# Side-chain replacements in a minibinder against a PKD domain-containing protein

The target was a PKD domain-containing protein from Chitinophagaceae.

Target sequence: MLAAIATISSCSKAIDCVLEGATTSISATKDASNVKQYTFKPGYLGSHSVSTVDWDFGDGQKTTTTGVASVVHTYATAGTKQVKATIKIKNKNKTCSAMPQKAVEVQ

Starting binder sequence: MSLFDFVDQVAWNILSALEMQGLKIKKPGKFTKKTIAAMIAAFFSQNDGDEDDYEKAKEDFRKFLRELIEEIVEQ

Structure prediction before any mutation:
Amino acid sequence: MLAAIATISSCSKAIDCVLEGATTSISATKDASNVKQYTFKPGYLGSHSVSTVDWDFGDGQKTTTTGVASVVHTYATAGTKQVKATIKIKNKNKTCSAMPQKAVEVQ
Amino acid sequence: MSLFDFVDQVAWNILSALEMQGLKIKKPGKFTKKTIAAMIAAFFSQNDGDEDDYEKAKEDFRKFLRELIEEIVEQ
């Protein structure tokens, strides 16, 4: 009983991180002049701060950005690219992680 | 981004974050990505059009998500 109660009570910290991650997203905007060029920006609706974002563009290319900075990426080939962002959110003395994904149809 | 794309993203984020935290879903047949996305879509349907304050809308949405997460997590 007491051990189970203590375990249940510690779940609130994990739920806090699930909530922080739930509001993350990837914004993808195609360039008006180059159909293979995209601007990606991390989204987050919480009150804390995004520290780093590790980008996987789905074509073997990767990069890391800080904060909510945008990143421009130009694809070499057409096709469906599964873009992944690993977003680190600083919540006081701890970090929550989220990994939103977005399929991008490159022309 | 369409509303449907957004609610699907949030549902995916919840499920993937639950897995990352080692939390379990109390009714896995009831709480799937599809059903969670539908619950989020219903929230926006019920609260559409009356919110002038963006910060309040964000806070209401976060409160809804916390209650949803607490409902689906096996305690």

All structures and binding effects described here came from computation rather than measurement.

## 1. Mutant W12T/R62L

According to the structural model, W12T with R62L increased binding to the target. In binder helix 1, Trp12 had hydrogen-bonded to the backbone of target Met99 and rested against Gln101, whereas Thr12 made no lasting contact. In helix 3, Arg62 had lain against target Leu19 and Gly46 and formed a salt bridge with Glu20; Leu62 only grazed Leu19, Thr23, Leu45 and Gly46. Leucine may have suited this largely nonpolar patch, but the lost contacts did not explain the gain, and neither replacement could be credited alone. Both were carried into the working design.

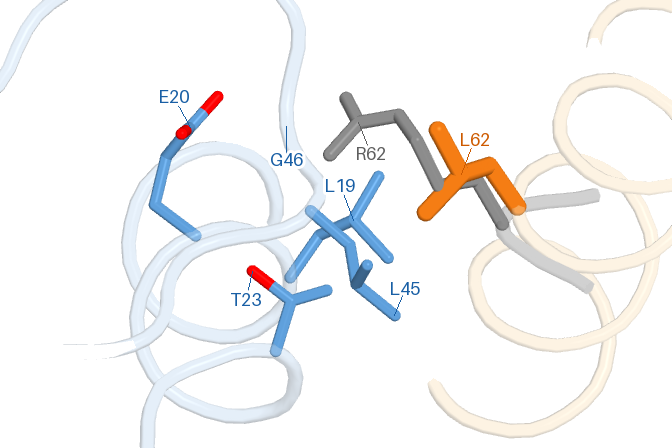
R62L near target Leu19, Glu20, Thr23, Leu45 and Gly46, with the old side chain gray, the new one orange and target residues blue. Each close-up shows one of several predicted models, with close polar atoms joined by dashes; the text counts only contacts that most of the models share.

## 2. Mutant L23A

For L23A, the predicted effect on binding was unfavorable. Leu23, in a binder loop, had packed against Ala14 of the target helix, and the shorter alanine lost that contact. Binder Arg66 gained contact with target Leu19, but this apparently did not compensate for the missing nonpolar cover. Leu23 was retained.

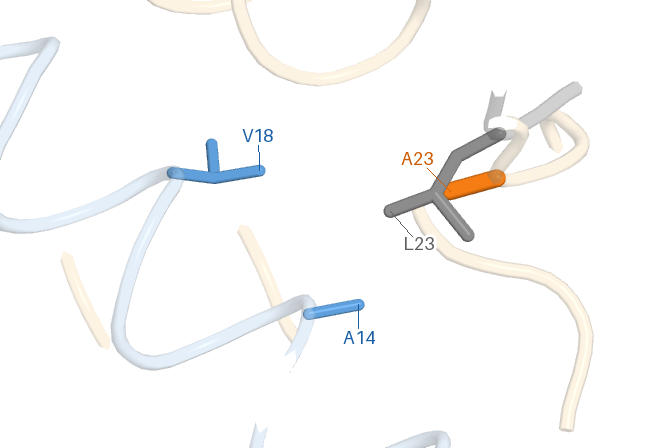
L23A with target Ala14 and Val18.

## 3. Mutant N13W/A17V

The N13W/A17V mutant was expected to bind far more weakly than the working design. In binder helix 1, Asn13 had hydrogen-bonded to the backbone of target Ala22 and Thr24, and Ala17 had touched Val18. The mutant could not be placed reliably on the target, so its contacts were unknown. Exchanging a compact amide for a bulky indole was a plausible cause, although the branched valine could also have contributed. Neither replacement was kept.

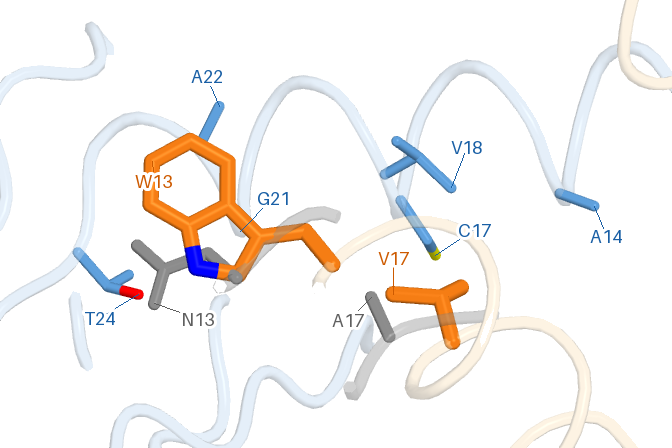
N13W and A17V with target Ala14, Cys17, Val18, Gly21, Ala22 and Thr24.

## 4. Mutant V10L

Introducing V10L gave looser predicted binding. Val10, in binder helix 1, had only brushed target Ala22. Leucine packed against that residue more fully, but binder Ile14, one turn along, lost its own contact with it. The longer side chain may therefore have displaced a useful neighbor, and Val10 stayed.

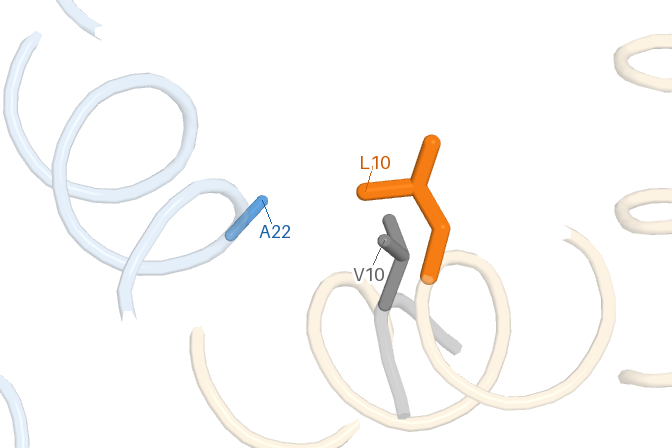
V10L beside target Ala22.

## 5. Mutant L62M

In the predictions, L62M performed about on par with the working design. The flexible methionine in binder helix 3 settled against target Leu19 and Thr23, which leucine had only skimmed, and binder Arg66 gained contact with Leu19. Closer packing here brought no evident benefit, so Leu62 remained.

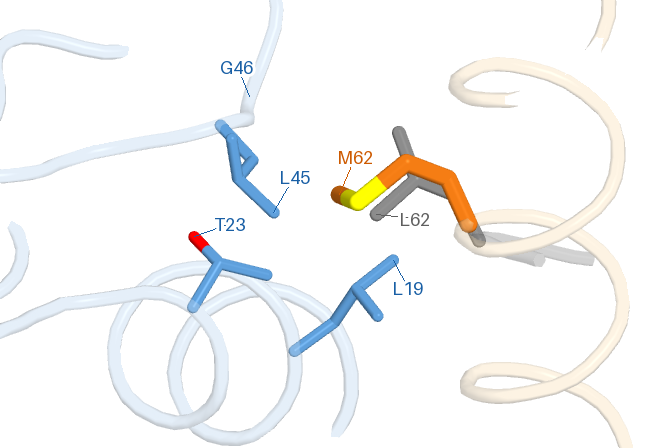
L62M with target Leu19, Thr23, Leu45 and Gly46.

## 6. Mutant F61L

With F61L adopted, the target was predicted to be held more tightly. Phe61, in binder helix 3, had made marginal contact with target Leu45, and leucine made no persistent contact at all. Elsewhere, binder Asn13 regained a hydrogen bond to the backbone of target Gly21 that had been present in the starting design. Binder Arg66 gained contact with target Leu19, while binder Leu65 lost it. The benefit was probably indirect, perhaps because the smaller side chain let the helices seat differently. F61L joined the working design.

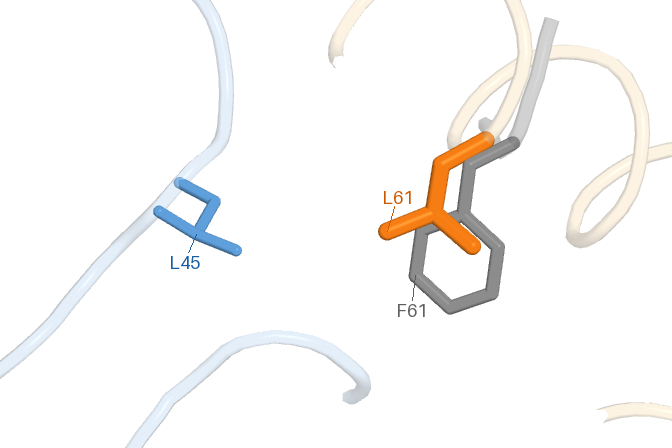
F61L near target Leu45.

## 7. Mutant I14Y

The model indicated that I14Y greatly decreased binding. Ile14, in binder helix 1, had rested on target Ala22, and tyrosine reached both Ala22 and Val18. However, binder Val10 lost contact with Ala22, and binder Asn13 lost its hydrogen bonds to the backbone of target Gly21 and Ala22. New contacts from binder Gln9 to target Ser25 and binder Arg66 to target Ile15 did not offset this. The ring seemed too large for this close approach between helices, and Ile14 was kept.

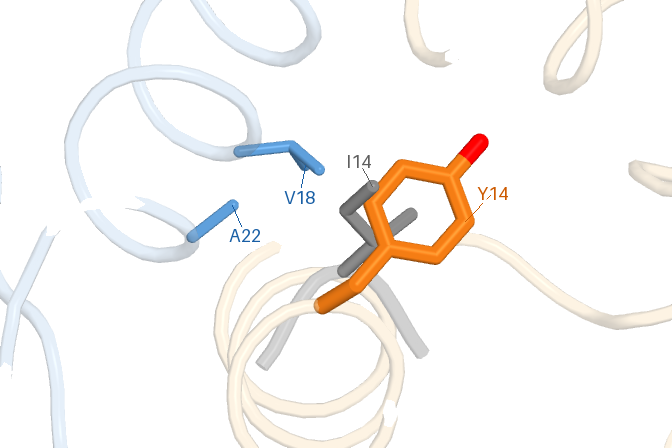
I14Y with target Val18 and Ala22.

## 8. Mutant F31Y

The computed verdict on F31Y was essentially neutral. Neither phenylalanine nor tyrosine at this binder loop position was in sustained contact with the target, so the added hydroxyl presumably had no partner there. The replacement was not taken forward.

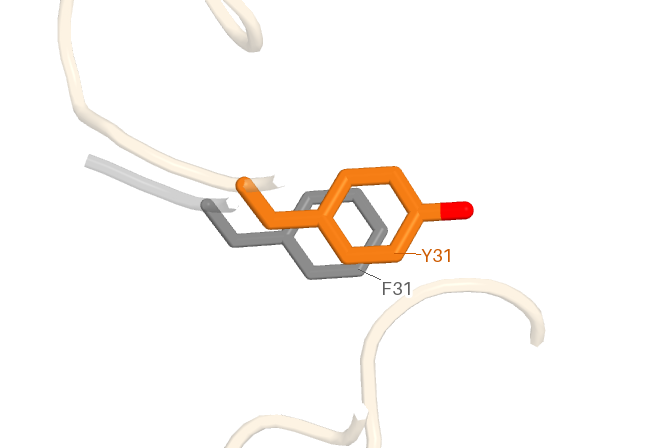
F31Y, with no target residue close enough to be drawn.

## 9. Mutant A17Q

The A17Q mutant was expected to bind more tightly than the working design. Ala17, in binder helix 1, had touched only target Val18. Glutamine preserved that contact, extended over Gly21 and hydrogen-bonded to the backbone of Ser97 in a target strand. Because glycine has no side chain, it leaves room that a longer binder residue can occupy, and the added reach probably improved the fit. A17Q was incorporated into the working design.

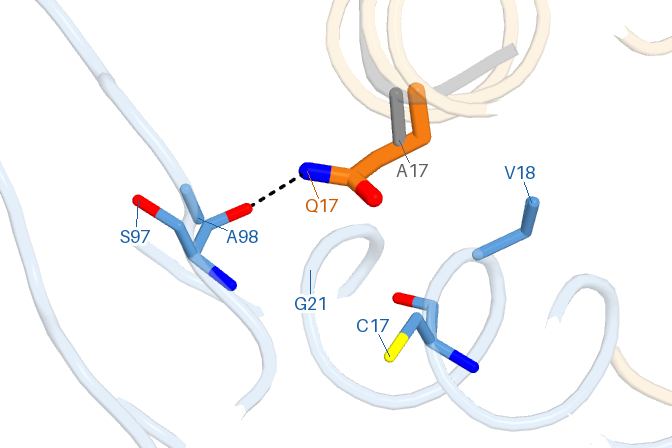
A17Q with target Cys17, Val18, Gly21, Ser97 and Ala98.

## 10. Mutant Q17L

When Q17L was introduced, predicted binding held about steady. Leucine still covered target Val18 and Gly21, and traded the hydrogen bond to Ser97 for packing against Ala98. Binder Gln21, Leu23 and Leu62 also gained contact with target Val18, Ile15 and Gly46, respectively. The hydrogen bond was thus replaceable, which suggested that filling the space mattered more than polarity. Gln17 remained in the working design.

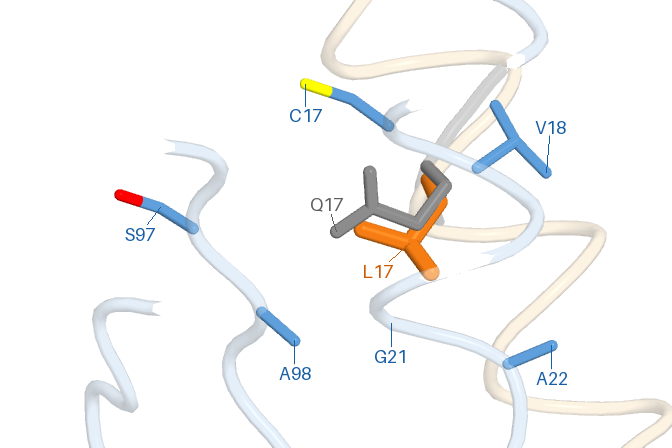
Q17L with target Cys17, Val18, Gly21, Ala22, Ser97 and Ala98.

## 11. Mutant L62Y

As modelled, L62Y performed about as well as the working design. Tyrosine turned the glancing contacts of binder Leu62 into full packing against target Leu19, Thr23, Leu45 and Gly46, and hydrogen-bonded to Thr23 and the Gly46 backbone. These additions did not account for the unchanged outcome, although the cost of burying a hydroxyl could have offset them. As with methionine, more contact here gave no advantage, and Leu62 was retained.

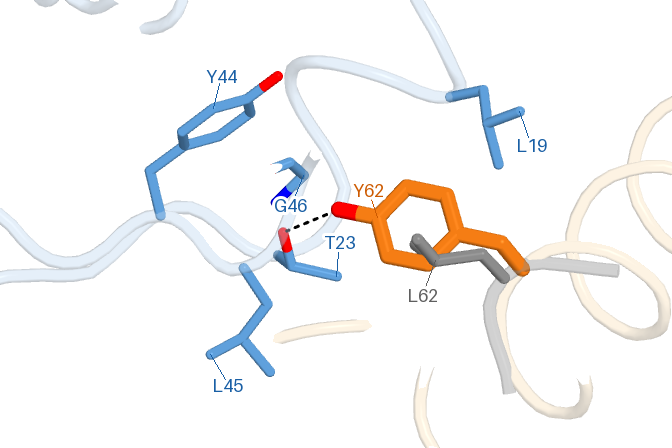
L62Y with target Leu19, Thr23, Tyr44, Leu45 and Gly46.

## 12. Mutant N13P/L62F

With N13P and L62F together, the predicted hold on the target was much weaker. Binder Asn13 had hydrogen-bonded to the backbone of target Gly21, Ala22 and Thr24, while Leu62 had lightly touched the patch around target Leu19. No dependable binding arrangement emerged for the mutant. Proline lacks the side-chain amide and tends to disrupt helices, and position 62 had already accepted an aromatic ring. N13P was therefore the likelier cause, though it was not tested alone. Both replacements were discarded.

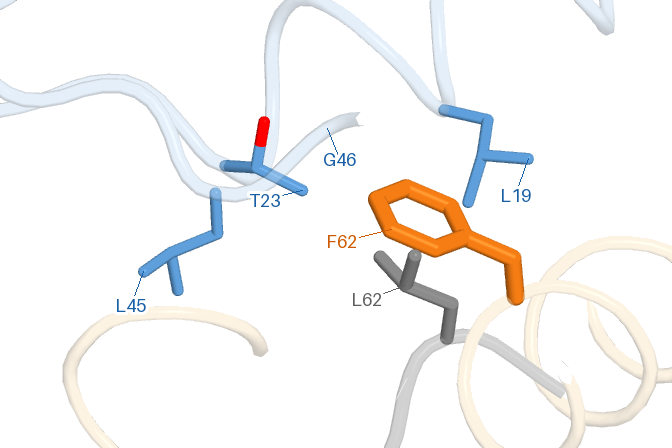
L62F with target Leu19, Thr23, Leu45 and Gly46.

## 13. Mutant V10K

According to the model, V10K sharply decreased binding. Binder Val10 had packed against target Ala22; lysine instead hydrogen-bonded to the backbone of Ala22 and Thr24. Binder Asn13 lost its bonds to target Gly21 and Ala22, and binder Phe6 left target Leu45. Binder Gln9 and Lys58 gained bonds to the backbone of target Gln101 and Leu45, respectively, and binder Gln21 reached target Val18, without rescuing the mutant. Lysine may have competed with Asn13 for the same stretch of backbone. Like leucine, it appeared to disturb neighbors that the compact valine left alone, and Val10 was kept.

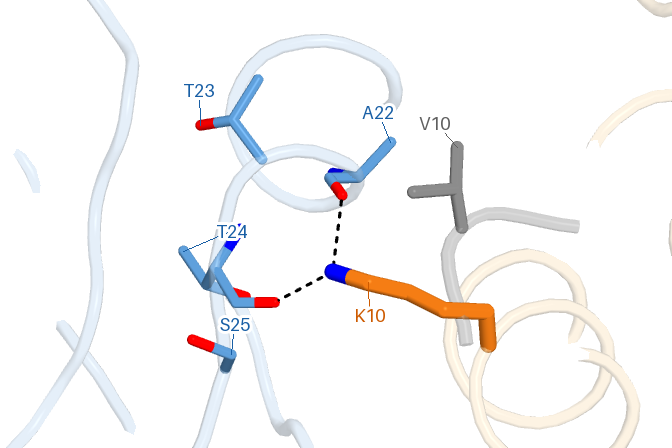
V10K with target Ala22, Thr23, Thr24 and Ser25.

## 14. Mutant F6L/K58R

For F6L combined with K58R, the predicted effect was roughly neutral. Phe6 in binder helix 1 and Lys58 in helix 3 had both leaned on Leu45 in a target loop. Leu6 lost this contact, whereas Arg58 kept it and added hydrogen bonds to the backbone of Leu45 and Gly46. Binder Leu62 also gained contact with Gly46. A loss and a gain may have cancelled, or both may have been unimportant. Neither replacement was adopted.

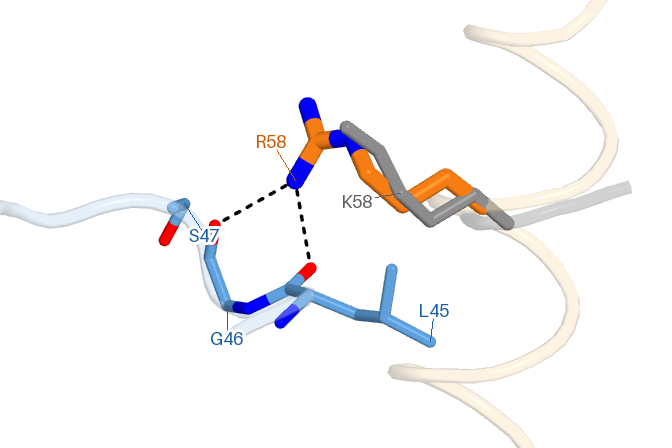
K58R with target Leu45, Gly46 and Ser47.

## 15. Mutant Q17Y

The Q17Y mutant was expected to bind much more weakly than the working design. Tyrosine kept contact with target Val18 and Gly21, added Ala98, and hydrogen-bonded to the backbone of Met99 in place of Ser97. Binder Gln21 and Leu62 gained contact with target Val18 and Gly46, as they had with Q17L, but binder Met20 came away from target Ser97. Since leucine had also given up the Ser97 bond without penalty, the large, rigid ring was the more likely problem. Gln17 was retained.

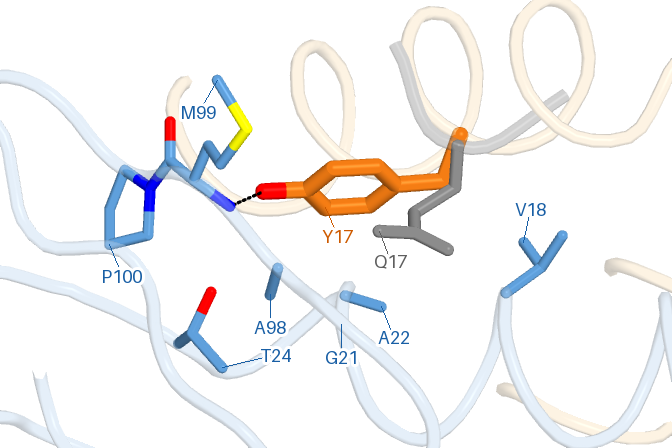
Q17Y with target Val18, Gly21, Ala22, Thr24, Ala98, Met99 and Pro100.

## 16. Mutant N13Y

Introducing N13Y led to far looser predicted binding. Binder Asn13 had been bonded to the backbone of target Gly21, Ala22 and Thr24, and with tyrosine the position of the binder on the target became uncertain. This single replacement showed that a change at position 13 alone could undo the modelled interface. A ring presumably could neither fit the site nor reproduce the amide's hydrogen bonds, so Asn13 stayed.

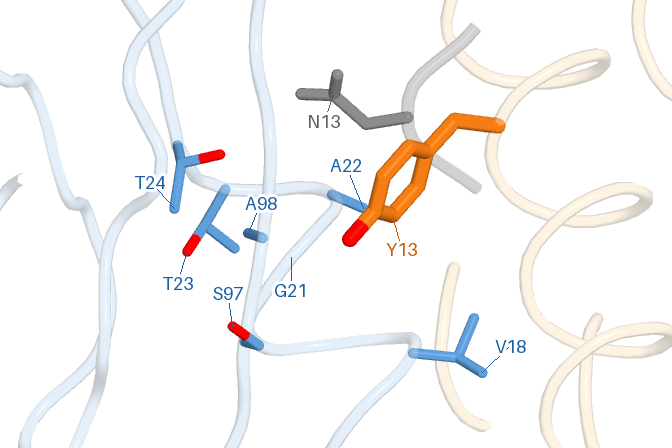
N13Y with target Val18, Gly21, Ala22, Thr23, Thr24, Ser97 and Ala98.

## 17. Mutant Q9N

In the calculations, Q9N performed on par with the working design. Gln9, in binder helix 1, had made only faint contact with target Thr24, Pro100 and Gln101. The shorter asparagine hydrogen-bonded to the Thr24 backbone, but such a bond may have been worth little more than the bonds to water it replaced. The replacement was not kept.

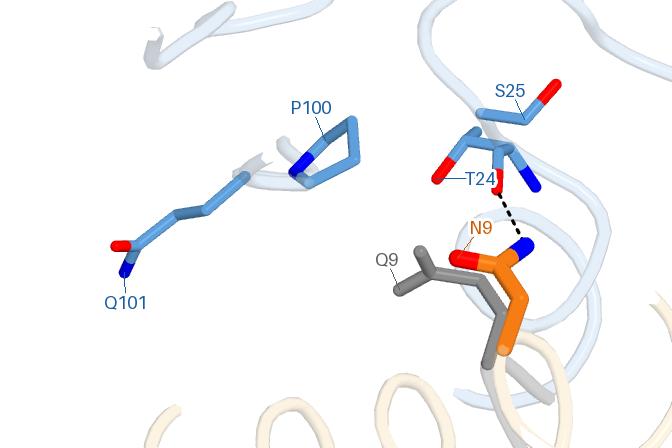
Q9N with target Thr24, Ser25, Pro100 and Gln101.

## Final design and requirements of the target

The best design was mutant 9, which carried W12T, A17Q, F61L and R62L. It was predicted to bind far better than the starting design, with a confidently modelled interface.

Final binder sequence: MSLFDFVDQVATNILSQLEMQGLKIKKPGKFTKKTIAAMIAAFFSQNDGDEDDYEKAKEDLLKFLRELIEEIVEQ

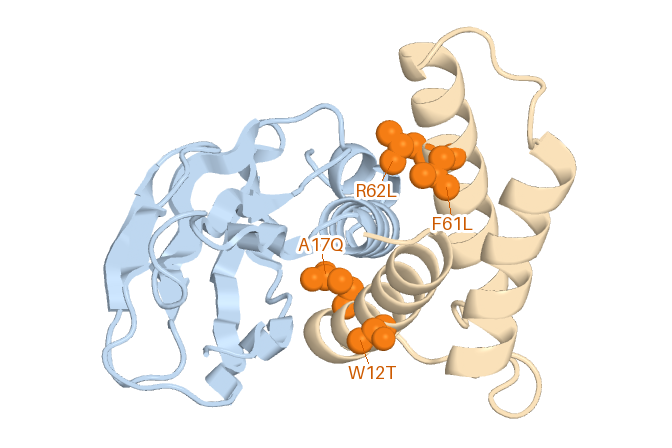
The final complex, with the target pale blue, the binder pale orange and side chains that differ from the start shown as orange spheres.

The predictions favored a close fit around the target's helical stretch from Ala14 to Thr23. Binder Asn13 appeared central, with its small amide bonded to the backbone of target Gly21, Ala22 and Thr24. Beside it, the branched aliphatic Val10 and Ile14 were preferred against target Ala22. Position 17 favored a medium-sized side chain, glutamine or leucine, over target Val18 and Gly21, and position 23 favored leucine over alanine for reaching target Ala14.

In helix 3, leucine was preferred to phenylalanine at position 61, while position 62 accepted leucine, methionine or tyrosine about equally. Binder Leu18 and Ile69 covered target Val18, Ile69 and Glu70 lay against target Ile15, and Arg66 formed a salt bridge with target Asp16, although none of these positions was varied.

The predictions disfavored tyrosine at binder positions 13, 14 and 17, longer side chains at position 10, and trimming Leu23. Every mutant that lost Asn13 or its bonds to target Gly21 and Ala22 fared far worse, whereas extra hydrogen bonds from positions 9 and 62 brought no clear gain. Overall, the models favored side chains sized to preserve the Asn13 anchor and the packing around it.